# Side-chain replacements in a nanobody designed against an Alkalibacter CxxC motif-containing protein

Target, the CxxC motif-containing protein: MGEIKKYTCVVCPKGCSLLVEKTKDEIIVTGQKCPRGVVYGKTEMTDPRRVITSTVAVAGGKEPITSVKTTAGVPKAQIFDVMSTINSVHLKSPCKRGDVIIKNINGTGADLVVTRSC

Starting nanobody (VHH): QVQLVESGGGSVQAGGSLRLSCAASGSLIYIGNMGWFRQAPGKEREGVAALDVFDGSTYYADSVKGRFTVSLDNAKNTVYLQMNSLKPEDTALYYCAAADFLGEPGLDEIDFQYWGQGTQVTVSA

Co-folded model of the target and the binder:
Amino acid sequence: MGEIKKYTCVVCPKGCSLLVEKTKDEIIVTGQKCPRGVVYGKTEMTDPRRVITSTVAVAGGKEPITSVKTTAGVPKAQIFDVMSTINSVHLKSPCKRGDVIIKNINGTGADLVVTRSC
Amino acid sequence: QVQLVESGGGSVQAGGSLRLSCAASGSLIYIGNMGWFRQAPGKEREGVAALDVFDGSTYYADSVKGRFTVSLDNAKNTVYLQMNSLKPEDTALYYCAAADFLGEPGLDEIDFQYWGQGTQVTVSA
Repeated sequence: MGEIKKYTCVVCPKGCSLLVEKTKDEIIVTGQKCPRGVVYGKTEMTDPRRVITSTVAVAGGKEPITSVKTTAGVPKAQIFDVMSTINSVHLKSPCKRGDVIIKNINGTGADLVVTRSC
Repeated sequence: QVQLVESGGGSVQAGGSLRLSCAASGSLIYIGNMGWFRQAPGKEREGVAALDVFDGSTYYADSVKGRFTVSLDNAKNTVYLQMNSLKPEDTALYYCAAADFLGEPGLDEIDFQYWGQGTQVTVSA
């Protein structure tokens, strides 16, 4: 069974239009202008992932929130569960850019880190 | 899922050279950047050099430009850091790191997911 999908590659500024065909034995990506597009296309067809950026509450700082991100893509199917975990985070000032808030968040292999010192 | 093992650290006099190696193993298909960070005693860990594994683009801290070269041997899944004209200020614990292909390329440690244990480099005056 050949399944064909189109994706816009977002991993480089060129924004390639990818054509991805999944057959029984393989996944074929065309339209890419660099090898990174092949990995992106295969991943989108099989196990789409997203880097999550968000904010969390901060006590005792100049501002009541700071920004956070995951260090890697998390499975798209887990985004709501990961966001639920992020929404429960309360930090105390001071916090430093790069601080790991949660290691291996929700078992995804990605860490949640501070992106703005507070 | 990704393991990084550094080697090649040691002691050298100022002006000397060292070559660090970082062997990568495991599920490497999602890795987009590999690089080197260092942490000197009492200082924050800082990015030193990194390489985009897809197009070969390189990134260097200003303090090491012209002296250090990062390179990749795809056949061995090994990234190297050639360090020439070493200075006592280069003394630090050097870490290999690998970043997810979705992360921004460069030297920002918030984009690096996997880390080695570090190898010590000591440069005496």

The target site comprised a helical face (Pro35, Arg36, Val39, Tyr40, Thr43), strand residues including Lys69 and Val113, and loops bearing Arg49, Val51, Ala72, Gly73, Lys96 and Arg97. It thus mixed positive charges with nonpolar patches. The nanobody met the helical face with all three CDR loops and the rest mainly with CDR3.

All structures and binding effects described here were computed by a structure prediction model, and none was measured experimentally. Numbering is sequential along each chain and follows no antibody scheme. Each variant was built on and compared with the current lead, initially the starting nanobody.

## L102T and I110K

The variant carrying L102T and I110K greatly underperformed the starting design in silico. In CDR3, Leu102 had rested against target Arg49 and Val51, and Ile110 against target Lys69, Val113 and Thr115. The variant could not be placed reliably. Lost nonpolar packing and a positive charge near Lys69 were both plausible causes.

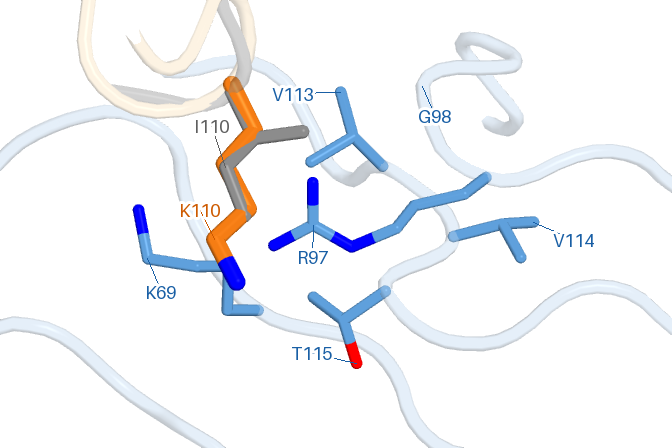
I110K overlaid on the earlier pose near target Lys69, Arg97, Val113 and Thr115, with the old side chain gray, the new one orange and target residues blue. In every panel, a dashed line is a polar contact in that particular model; the text follows the consensus of the predictions, so the two can differ.

## I29V, D52E and D111Y

Combining I29V, D52E and D111Y gave a much poorer predicted binder. Binder Asp52 and Asp111 had formed salt bridges with target Arg36 and Lys69, respectively, while Ile29 only grazed target Val39. No dependable pose emerged. Lengthening one acid and removing the other may have upset the charge pairing.

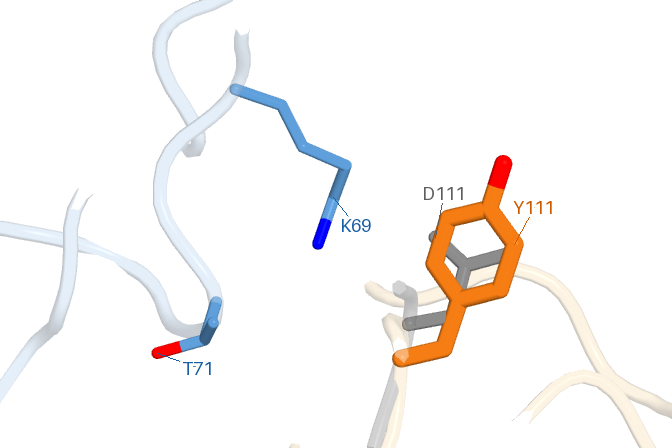
D111Y beside target Lys69 and Thr71.

## D100L

The predicted effect of D100L was strongly negative. Asp100 in CDR3 had lain against target Ala72 and hydrogen-bonded to the Gly73 backbone. A leucine side chain cannot make that bond, which may explain why the complex became uncertain.

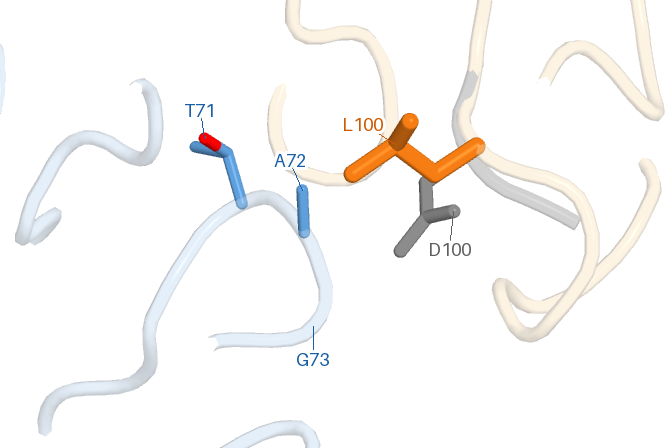
D100L overlaid on the earlier pose, with target Thr71, Ala72 and Gly73.

## L102I and F112I

With L102I and F112I, the design scored far below the current lead. These CDR3 replacements altered the branching of the side chain facing target Arg49 and Val51 and removed a ring that brushed target Thr71. Without a trustworthy pose, their effects could not be separated.

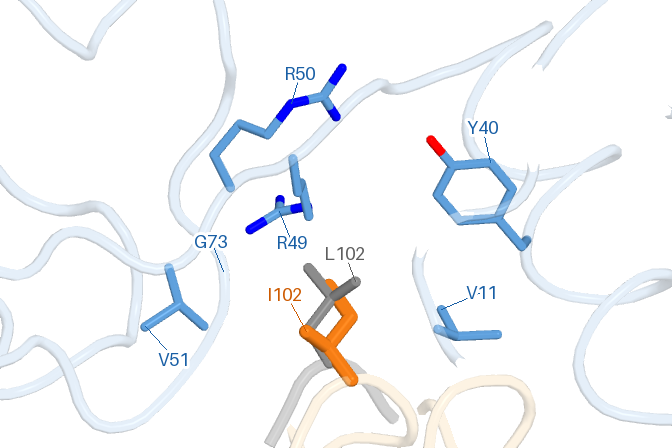
L102I among target Val11, Tyr40, Arg49 and Val51.

## F54G and F112L

F54G with F112L underperformed by a wide margin in silico. Phe54 in CDR2 had covered target Pro35, Arg36 and Val39, whereas binder Phe112 was peripheral. Losing that cover seemed the likelier cause, although it was not isolated and the new contacts were unresolved.

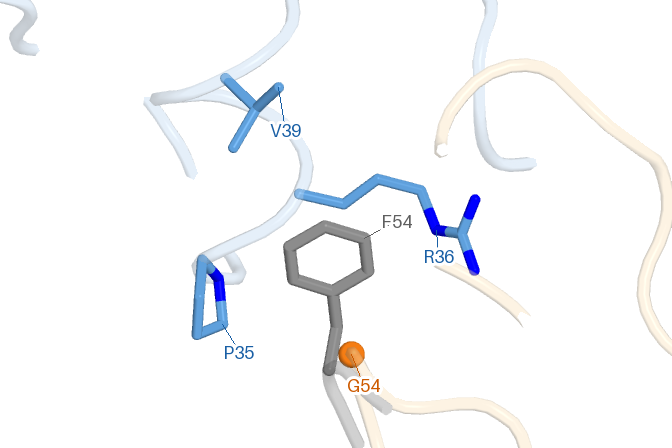
F54G overlaid on the earlier pose, with target Pro35, Arg36 and Val39.

## G32E

G32E alone produced a far poorer predicted binder. The backbone of Gly32 in CDR1 had hydrogen-bonded to target Arg36. Although glutamate complements arginine in charge, no convincing pose was found, suggesting that the position needed glycine's small size or backbone freedom.

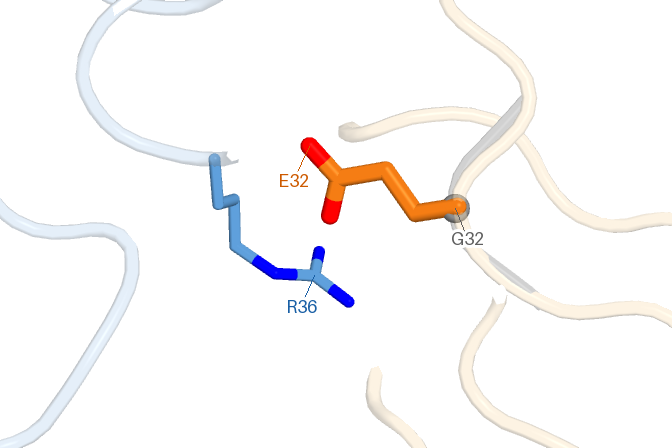
G32E overlaid on the earlier pose beside target Arg36.

## I29E

I29E outperformed the starting design in silico and became the current lead. Both the old and new CDR1 residues only skimmed target Val39, so the contacts did not explain the gain. An added acid may have suited the generally basic site.

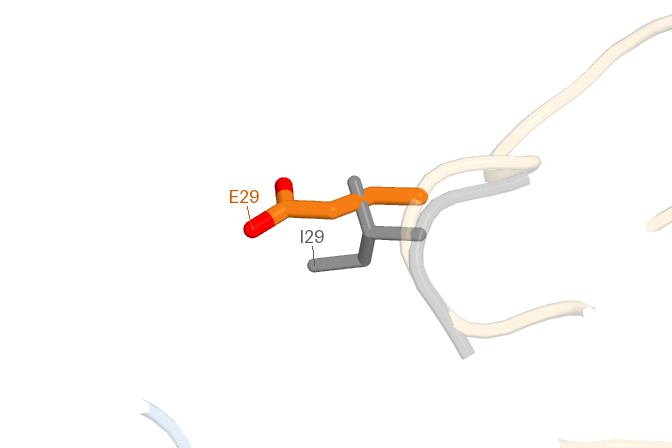
I29E, with no target residue close enough to be drawn.

## F54R, D100M and Q113P

Together, F54R, D100M and Q113P had a large negative predicted effect. The replacements put a positive charge near target Arg36, removed the acid that bonded to target Gly73, and substituted proline for a CDR3 glutamine that had touched target Ala72 and bonded to the Gly109 backbone. Any of these could have left the binder without a reliable placement.

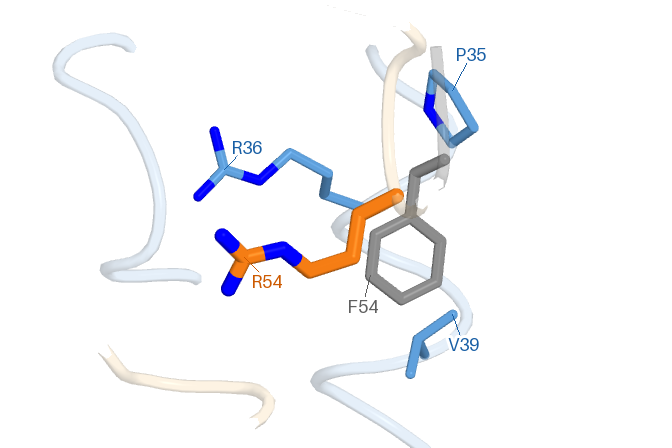
F54R with target Pro35, Arg36 and Val39.

## Y30P, F101Y and E109M

The Y30P, F101Y and E109M variant scored about level with the current lead and was not retained. Pro30 in CDR1 leaned on target Val39, as Tyr30 had. In CDR3, Tyr101 kept the backbone hydrogen bond to target Arg36 and the packing against Val39, Tyr40 and Thr43, but not Val11. Binder Met109 lost faint contacts with target Arg97 and Gly98. Keeping an aromatic ring at 101 probably preserved the fit.

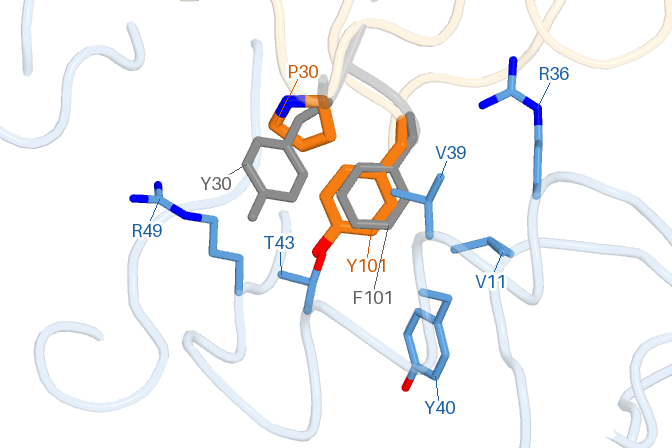
F101Y and Y30P with target Val11, Arg36, Val39, Tyr40 and Thr43.

## Y30L

Y30L left predicted binding essentially unchanged and was not adopted. Binder Tyr30 had packed against target Val39, while leucine made only glancing contact with Val39 and Thr43. The ring therefore appeared dispensable.

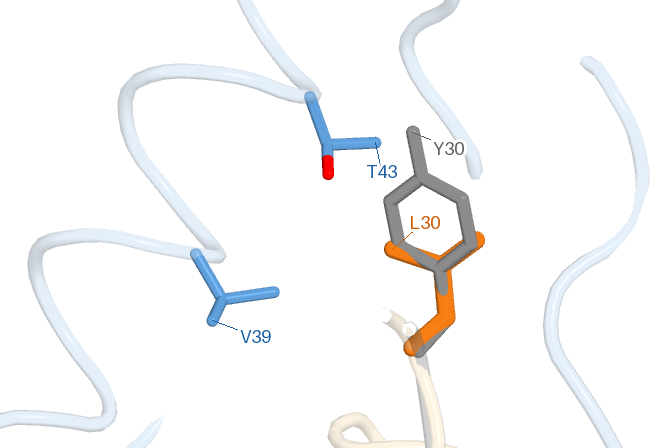
Y30L near target Val39 and Thr43.

## G32Y

G32Y scored far below the current lead. Binder Gly32 had lain just within reach of target Arg36, and the tyrosine variant had no well-defined pose. With an acid and an aromatic both disfavored here, crowding or backbone strain was a likelier cause than charge.

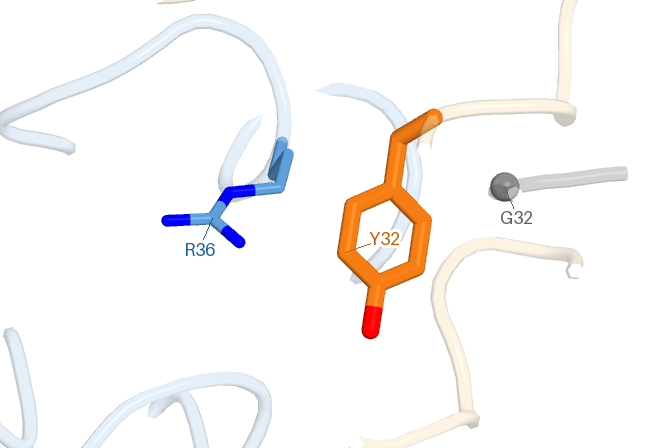
G32Y beside target Arg36.

## D52W, P105W and D111Q

A much poorer predicted binder resulted from D52W, P105W and D111Q. The acids paired with target Arg36 and Lys69 were both removed, and since Pro105 of CDR3 had also bordered Arg36, two bulky rings may have crowded that arginine. The modelled arrangement was too uncertain to confirm this.

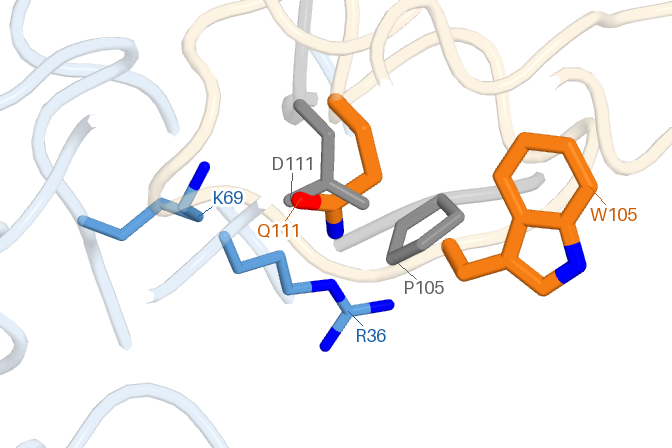
D111Q and P105W with target Arg36 and Lys69.

## D52G and D111T

D52G with D111T underperformed severely in silico. Both salt bridges disappeared: binder Gly52 made no consistent contact, and Thr111 merely brushed target Lys69 and Thr71. Because no bulk was added, lost charge pairing at one or both positions was a reasonable explanation.

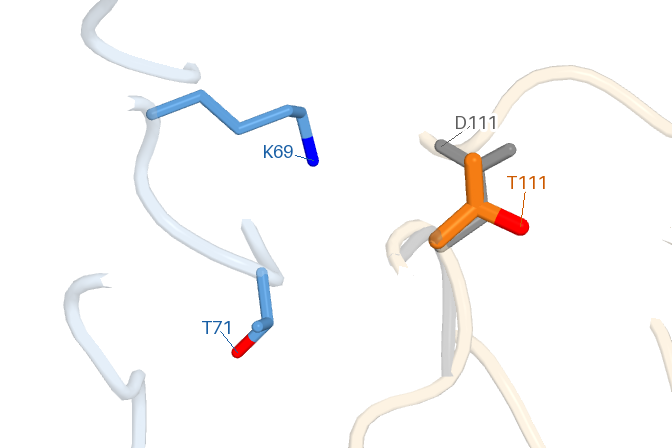
D111T near target Lys69 and Thr71.

## Y30L and F112I

The predicted effect of Y30L with F112I was positive, and both joined I29E in the current lead. Binder Leu30 traded tyrosine's packing on target Val39 for light contact with Val39, Thr43 and Arg49. Ile112, like phenylalanine, scarcely reached target Thr71.

Since Y30L alone had been neutral, the gain appeared to require F112I, by itself or through the pairing, though the contacts did not show why. This also pointed to L102I as the likelier liability in the earlier L102I and F112I variant.

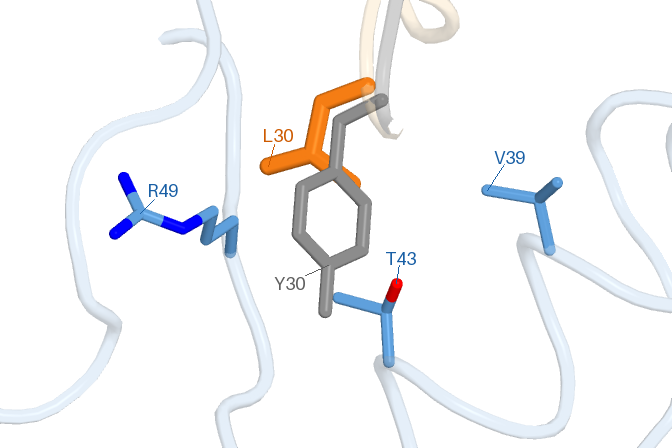
Y30L with target Val39, Thr43 and Arg49.

## N33F, G103A and D111N

N33F, G103A and D111N yielded a better predicted binder, and all three were carried forward. In CDR1, Phe33 packed against target Arg36, where asparagine had made no lasting contact. Binder position 103 stayed out of steady contact, and Asn111 exchanged the salt bridge to target Lys69 for a hydrogen bond. Aromatic rings pair well with arginine, making Phe33 a plausible contributor, but no variant isolated it.

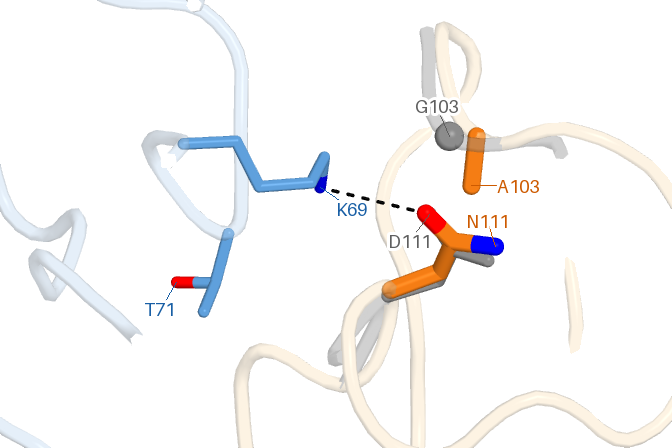
D111N and G103A with target Lys69 and Thr71.

## D100L and L102S

The variant with D100L and L102S scored far below the current lead. It lacked both the acid that bonded to the target Gly73 backbone and the leucine that sat against target Arg49 and Val51, and its placement was unreliable. The result agreed with the earlier D100L variant, leaving the serine's share unknown.

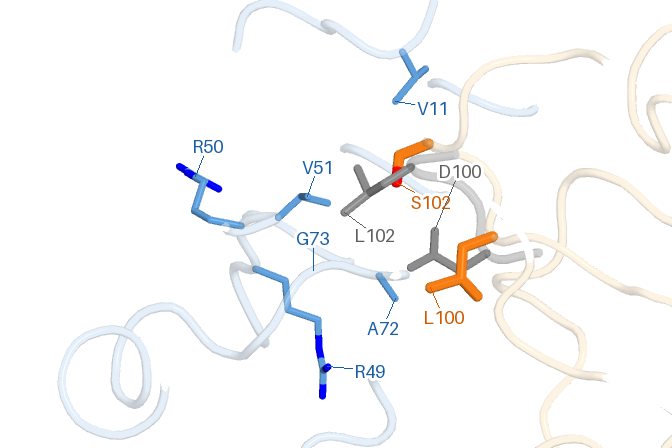
L102S and D100L with target Arg49, Val51, Ala72 and Gly73.

## L102Y

L102Y underperformed the current lead in silico. Binder Tyr102 kept contact with target Arg49 but left Val51 for Val11 and Tyr40. Neighboring binder Phe101 gained packing on target Arg36 while losing its backbone hydrogen bond to that residue and its packing on Thr43. The larger ring apparently fitted at its neighbor's expense.

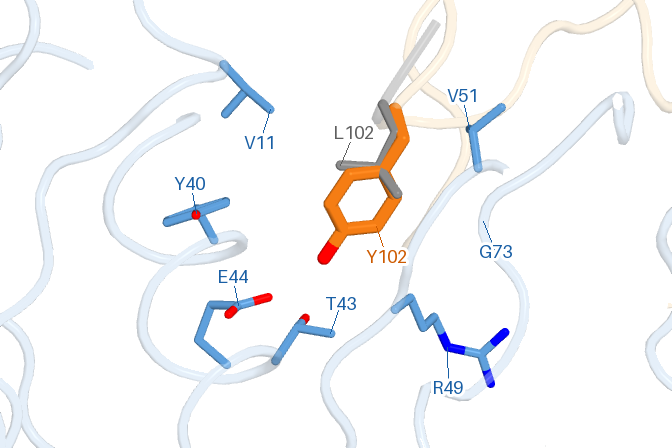
L102Y among target Val11, Tyr40, Thr43, Arg49 and Val51.

## N111Q

The predicted effect of N111Q was neutral, so the current lead kept asparagine. The hydrogen bond to target Lys69 gave way to marginal contact with Lys69 and Thr71, suggesting that this bond contributed little.

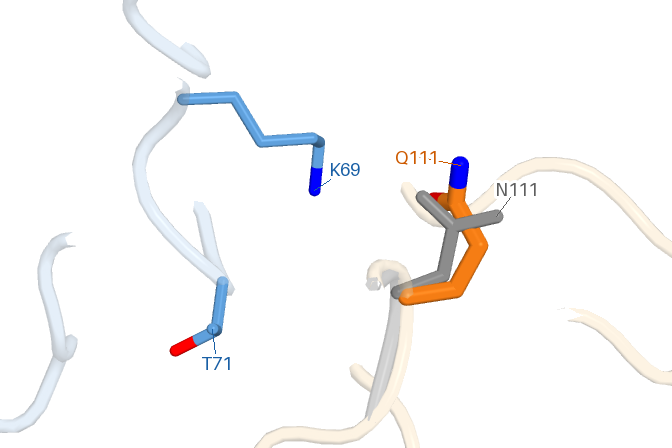
N111Q beside target Lys69 and Thr71.

## Final design and target preferences

The best design carried I29E, Y30L, N33F, G103A, D111N and F112I. It was a far better predicted binder than the starting nanobody, and its interface was modelled with confidence.

Final sequence: QVQLVESGGGSVQAGGSLRLSCAASGSLELIGFMGWFRQAPGKEREGVAALDVFDGSTYYADSVKGRFTVSLDNAKNTVYLQMNSLKPEDTALYYCAAADFLAEPGLDEINIQYWGQGTQVTVSA

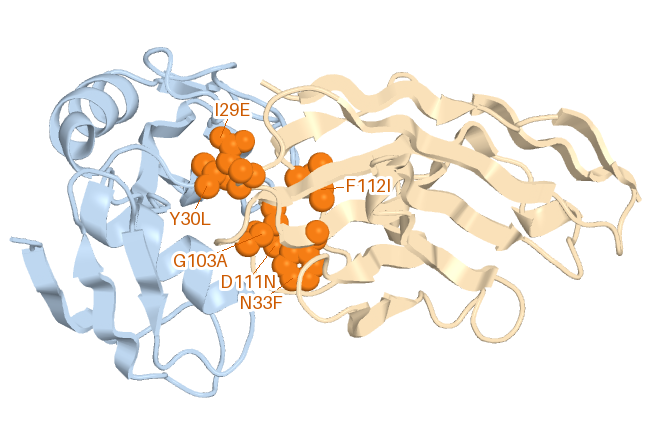
The final complex, with the target pale blue, the binder pale orange and side chains that differ from the start as orange spheres.

The predictions favored a binder that surrounded target Arg36 and the adjoining helical surface, using an acid at 52 and aromatic rings at 33, 54 and 101. In CDR3 they favored Asp100 for bonding to the target Gly73 backbone, Leu102 against target Arg49 and Val51, and nonpolar Ile110 over target Lys69 and Val113. Single replacements supported the preferences at 100 and 102, while the others rested on contacts and combined changes. Binder Gln113 kept its bond to the target Gly109 backbone, and framework Glu44 and CDR3 Asp108 kept salt bridges to target Lys96 and Arg97, although neither acid was varied.

Binder positions 30, 111 and 112 tolerated some change, and glutamate was preferred to isoleucine at 29. The predictions disfavored large side chains at 32, leucine at 100 and tyrosine at 102, as well as every combination that replaced Asp52, Phe54 or Ile110, including those that brought positive charge to this already basic site.